The binder covers a mostly helical surface of its target, an ABC1 atypical kinase-like domain-containing protein from Bilateria. Leucine, valine and phenylalanine side chains lie there alongside charged residues and adjoining loops.

The target sequence is: MLLLDFGASREYSKPFMDQYVRILKAACDGDRDTVLKVSKDLGFLTGYESKVMEEAHVDAVMILGEVFRKEGKYDFGHQDMTRRIQNLAQIMLTHRLCPPPEEVYSLHRKLSGVFLLCTKLNIALDCRSKFIRLYNQYVFG

The starting design, a 64-residue minibinder with three helices, is: GKSKKELVEEIIRLVKELLIAEGMGSEASLAEAERQIREFGENTSARDLRDLVSLFAIILRAAQ

All structures and outcomes here are computed, not measured, with each substitution's effect inferred from how a model rates the predicted interface.

At the start, the binder's third helix lies against target residues including F6, K110, V114 and L134. Its second helix meets target L117, K120 and L121, while its first helix and the following loop reach target K73 and I123 to L125. Each variant is compared with the parent sequence, meaning the best design up to that point. Substitutions are always in the binder.

If the parent sequence acquires F40V+R61F, which way is binding expected to move? Downward, most likely. In the parent, F40 on helix 2 rests against target L117 and K120, while R61 on helix 3 only grazes target M1, L2 and R133. The variant cannot be placed reliably on the target, so its contacts are unknown. Valine may be too short to cover the surface that the ring covered, but the loss of arginine could also contribute.

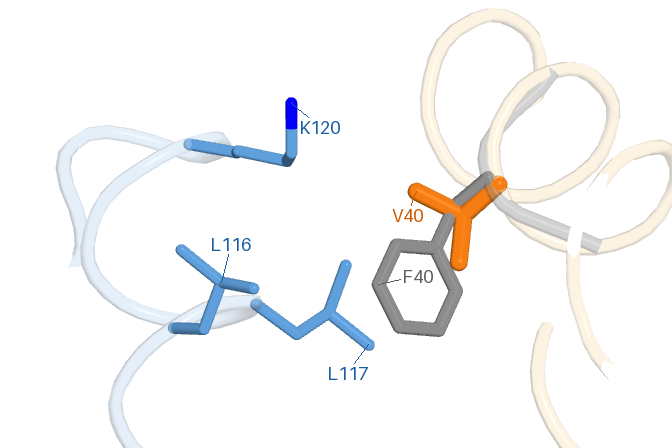
F40V beside target L116, L117 and K120, with the old side chain gray, the new one orange and target residues blue. In every panel, a dashed line is a polar contact in that particular model; the description keeps to bonds found in a majority of the models.

In which direction does I59A+R61E push predicted binding? Sharply downward. Binder I59, on helix 3, lies against target K130 in the parent, and the variant has no dependable bound arrangement. Alanine removes most of that side chain's nonpolar bulk, while glutamate reverses the charge at position 61, near the target's acidic D5. Either change could be costly.

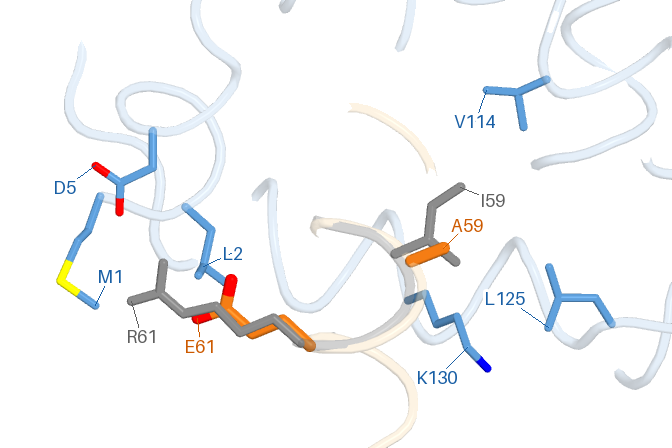
I59A+R61E laid onto the parent's pose, with target M1, L2, D5, V114, L125 and K130.

Does L52S make the binder bind the target better? No, it is predicted to bind worse. L52 on helix 3 sits over target G113 and V114, and with serine there the binder's placement becomes uncertain. Glycine has no side chain, so it leaves room on a helix for a partner's nonpolar group. Small, polar serine probably fills that space poorly, and here the loss can be assigned to a single substitution.

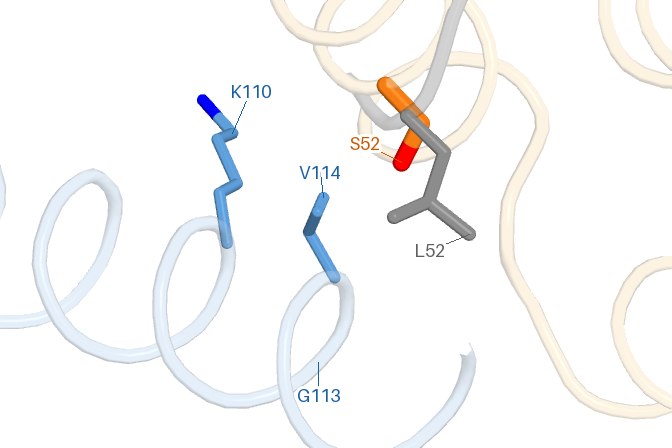
L52S with target K110, G113 and V114.

Is the I37G+D48E variant predicted to strengthen or weaken binding? It is predicted to weaken it. In the parent, I37 on helix 2 nestles against target L117 and L121, and D48 on helix 3 forms a salt bridge with target R109. No trustworthy complex emerges for the variant. Glutamate keeps the negative charge, whereas glycine removes a side chain and tends to destabilize helices, making I37G the likelier cause, though it is not tested alone.

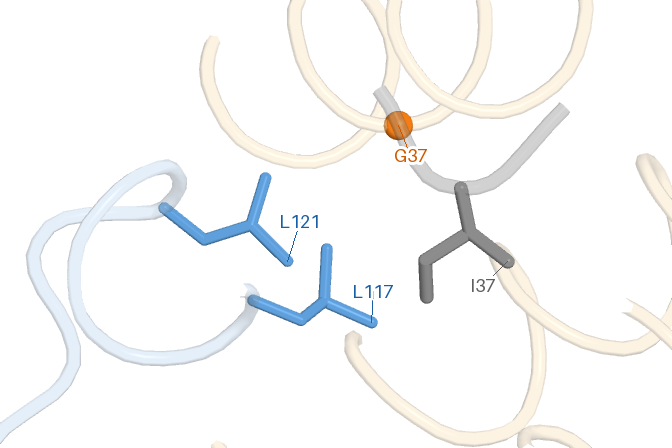
I37G with target L117 and L121.

Suppose the parent sequence takes on S54L+R61S: where would modelled binding go? Far down, most likely. Both helix 3 positions are peripheral in the parent, with S54 brushing target F6 and R61 brushing target M1, L2 and R133. The model finds no convincing placement for the variant, and such light contacts do not explain so large a loss.

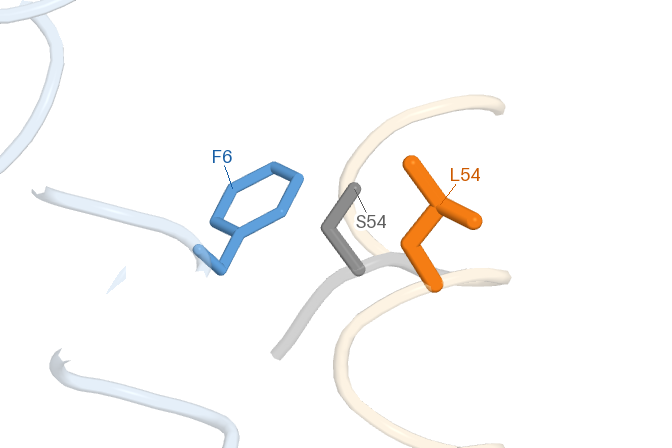
S54L beside target F6.

Which way does D48E+A63K push binding? Downward, in the prediction. Binder E48 keeps the salt bridge to target R109. At the end of helix 3, A63 lightly touches target K130 and R133, whereas K63 makes no lasting contact. Binder I37 also loses target L117. Lysine may be unwelcome near those positive target residues, or the longer glutamate may alter the fit. A preserved salt bridge does not guarantee a preserved interface.

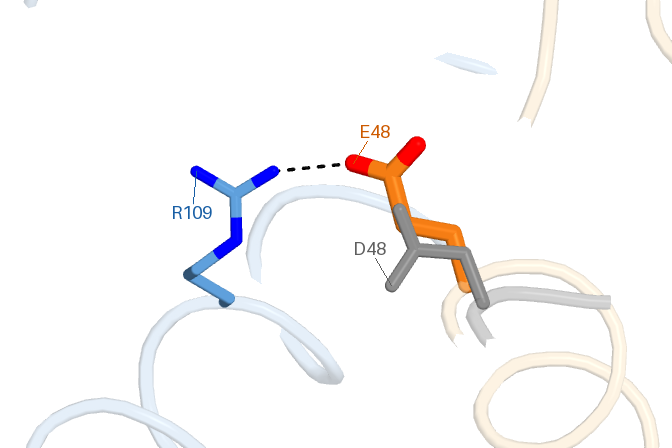
D48E beside target R109.

Does I11V improve the binder's hold on the target? Yes, predicted binding goes up. Position 11 on helix 1 only skims target L117, whether it holds isoleucine or valine, so the contacts do not account for the gain. Removing a methyl group might let the binder's own helices settle differently. I11V is carried forward into the parent sequence.

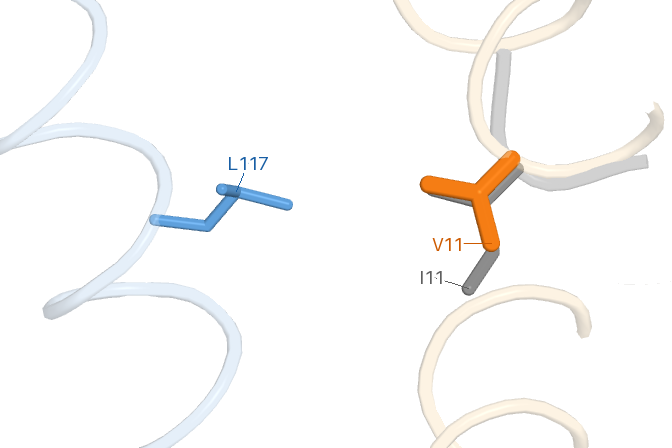
I11V beside target L117.

Is I59L expected to strengthen or weaken binding? Neither; predicted binding stays about the same. I59 rests on target K130, while L59 makes only glancing contact with target V114 and K130, and binder I37 loses target L117. Leucine offers the same nonpolar volume in a different shape, which may be enough here. The parent sequence keeps I59.

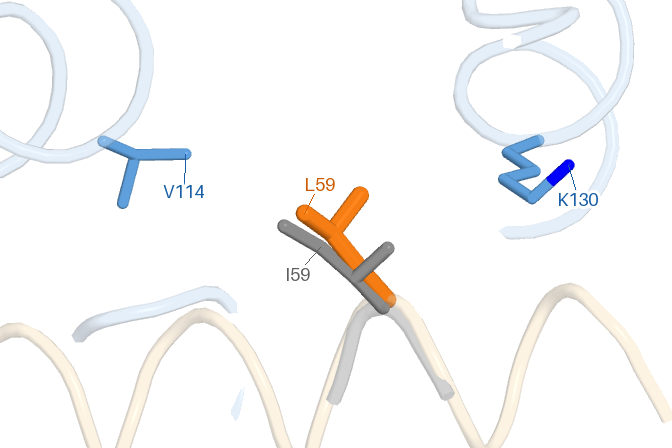
I59L with target V114 and K130.

Were the parent sequence to acquire A33V+I37M, which way would computed binding move? Most likely downward. On helix 2, V33 grazes target L121 just as alanine does, and M37 retains isoleucine's contacts with target L117 and L121. On helix 3, however, L52 trades target G113 for L117. The added bulk at 33 or the longer, more flexible chain at 37 may disturb how the helices sit together.

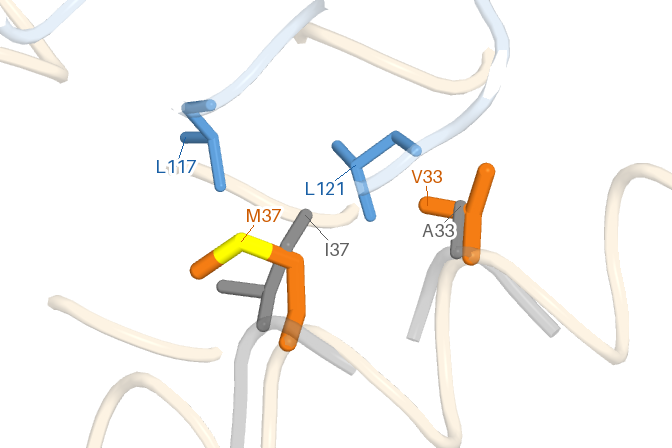
A33V+I37M with target L117 and L121.

In which direction does M24Y+F40Y push predicted binding? Nowhere; it stays roughly put. In the binder's loop, M24 lies against target I123 and A124, and Y24 keeps only A124. Y40 covers target L117 and K120 as phenylalanine does, suggesting that either aromatic ring can serve, although opposing effects could be cancelling. Neither substitution is kept.

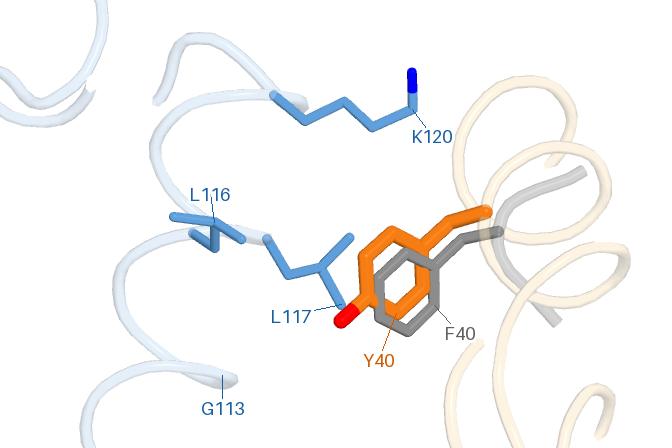
F40Y with target G113, L116, L117 and K120.

Does V15I+M24E make for better binding? Yes, modelled binding rises. On helix 1, V15 scarcely reaches target L121 and I123, while the larger I15 presses against target L117 and L121. In the loop, E24 gives up methionine's contacts with target I123 and A124 for a salt bridge to target K73.

Elsewhere, binder E22 gains a hydrogen bond to the backbone of target D126 and binder A63 settles on target K130, while binder I37 and L52 lose target L117 and G113, respectively. Fuller nonpolar packing and the new charge pair are both plausible reasons for the gain. Both substitutions join the parent sequence.

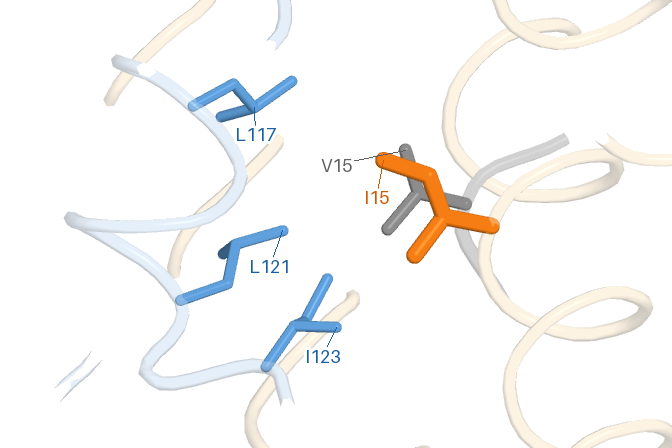
V15I with target L117, L121 and I123.

Is the V11I+I58T variant predicted to strengthen or weaken binding? To weaken it greatly. V11I undoes the earlier favorable substitution, still with only faint contact to target L117. On helix 3, I58 lies against target F6 and L134, whereas T58 meets target L2 and F6, and binder L55 gains contact with F6. Smaller, more polar threonine probably suits this oily patch less well, but the reversal at 11 may share the blame.

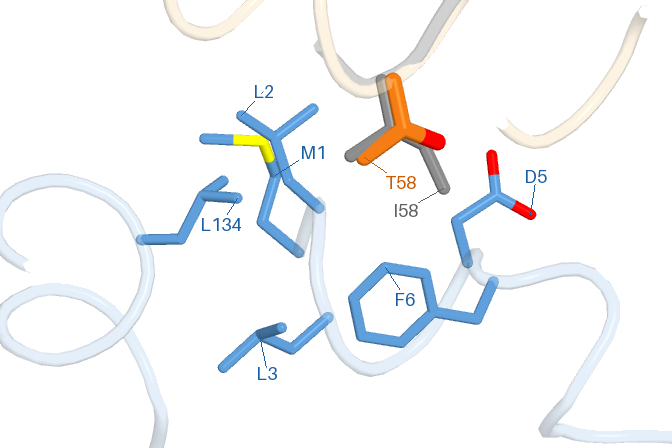
I58T with target residues including L2, F6 and L134.

If A21V+I59L enters the parent sequence, where is binding expected to go? Upward, most likely. Position 21 on helix 1 has no consistent target contact before or after. L59 again exchanges isoleucine's packing against target K130 for light contact with target V114 and K130, and binder L52 regains target G113. I59L alone made little difference in an earlier parent, so the gain could reflect an indirect effect of V21 or the changed surroundings of L59. Both substitutions are carried forward.

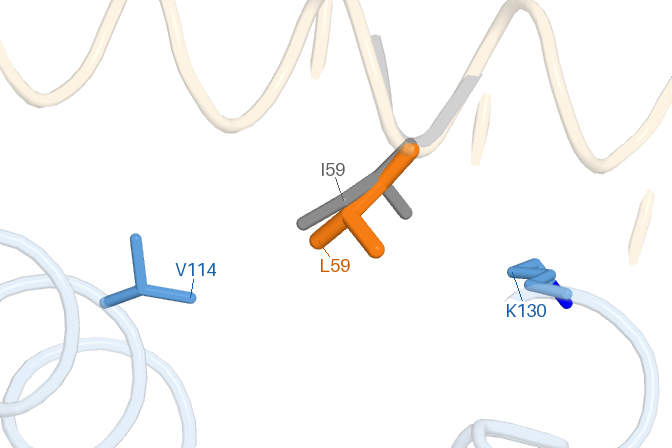
I59L beside target V114 and K130.

Which way does E22S push computed binding? Steeply downward. E22, near the end of helix 1, makes a backbone hydrogen bond with target K73, lies against target L125, hydrogen bonds to the backbone of target D126 and forms a salt bridge with target K130. With serine, the binder has no reliable docked position. Serine lacks both the reach and the charge of glutamate, which suggests that this network anchors the binder.

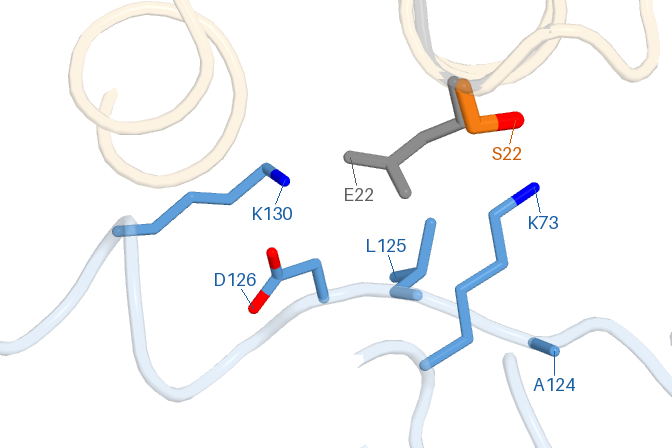
E22S laid onto the parent's pose, with target K73, A124, L125, D126 and K130.

Does E24K+L52R help the binder bind? No, it is predicted to bind far worse. In the parent, E24 pairs with target K73 and L52 covers target G113 and V114; the variant's arrangement is unresolved. Lysine would put like charges together, and arginine would bring a charge onto a nonpolar patch. Either mismatch could explain the drop.

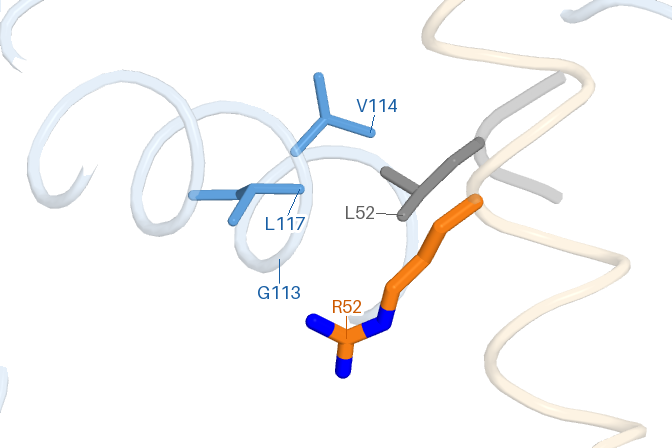
L52R with target G113, V114 and L117.

Should F40I+I58K strengthen or weaken binding? It is predicted to weaken it severely. Binder F40 normally meets target L117 and K120, and binder I58 meets target F6 and L134, but the variant yields no credible complex. Isoleucine lacks the ring's broad face, and lysine's charge is costly to bury. Both readings fit the earlier variants at these positions, though neither substitution is isolated.

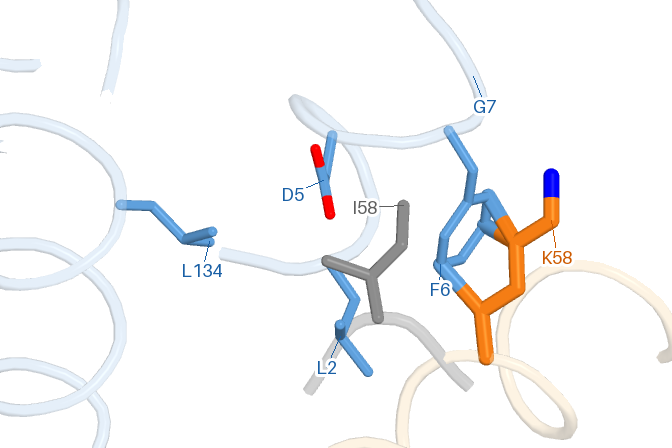
I58K with target L2, D5, F6, G7 and L134.

With L18I+F56M added to the parent sequence, which way would predicted binding move? A long way down, most likely. L18 on helix 1 touches target L125, and F56 on helix 3 fits against target V114, L117 and C118. The model cannot position the variant with confidence. Both replacements remain hydrophobic, so shape probably matters: isoleucine branches closer to the backbone, and methionine replaces a rigid ring with a flexible chain.

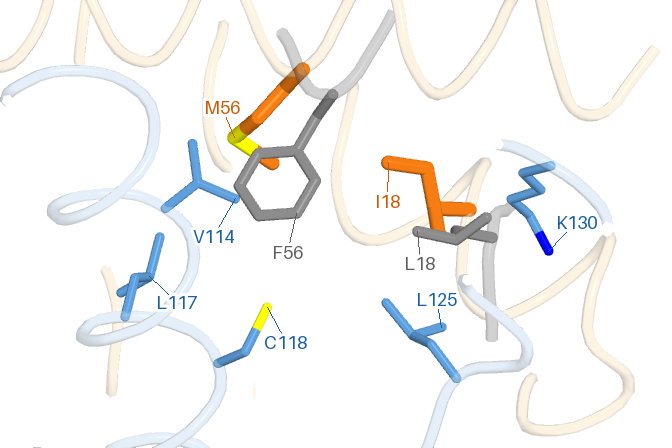
L18I+F56M with target V114, L117, C118, L125 and K130.

In which direction does E22D+D51Q push modelled binding? Downward. D22 keeps the salt bridge to target K130 and the hydrogen bond to the backbone of target D126, but loses target K73 and L125 and sits close to D126's negative charge. On helix 3, Q51 removes aspartate's like-charge pairing with target E11, yet gives up the packing and salt bridge with target K110, touching target V114 instead.

The binder also shifts. Its L18, E24 and F40 gain packing with target K130, K73 and L121, respectively, while its I15 leaves target L117 and L121 and its L19 leaves target I123. The shorter acid or the missing charge at 51 may cause this movement.

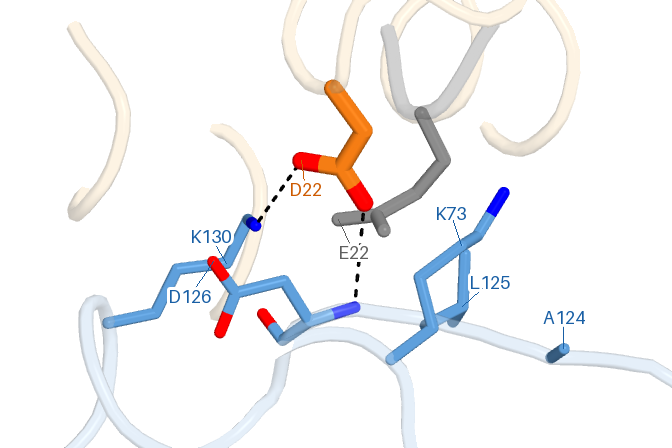
E22D with target K73, A124, L125, D126 and K130.

The best design overall carries I11V+V15I+A21V+M24E+I59L. Its interface is modelled with confidence, and its predicted binding is far better than that of the starting design.

Its sequence is: GKSKKELVEEVIRLIKELLIVEGEGSEASLAEAERQIREFGENTSARDLRDLVSLFAILLRAAQ

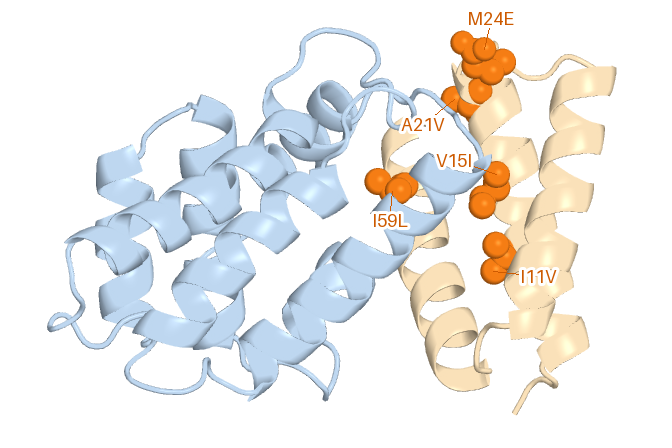
The whole final complex, with the target pale blue, the binder pale orange and side chains that differ from the start as orange spheres.

Against this target, the predictions favor closely fitted nonpolar side chains over the helix running from target G113 to L121. Binder I15, I37, L52, L55 and F56 supply them, together with an aromatic ring at 40. Binder L18 and L19 extend the cover to target L125 and I123, and binder I58 to target F6 and L134. Valine is preferred to isoleucine at binder position 11, and V21 with L59 is favored as a pair, although these residues make little or no target contact.

Around that center, the favored design sets acids against the target's positive charges: E22 with target K130, E24 with target K73, D48 with target R109 and D51 with target K110. The evidence is clearest for glutamate at 22. Binder R61 pairs with target D5 in the final model, and every variant replacing it fares worse, though always alongside another substitution. The predictions argue against small or polar residues on the nonpolar patches, charges at binder positions 52 and 58, and a shorter side chain at 22. They also favor keeping the shape of a well-fitted side chain, since hydrophobic character alone does not make a replacement safe.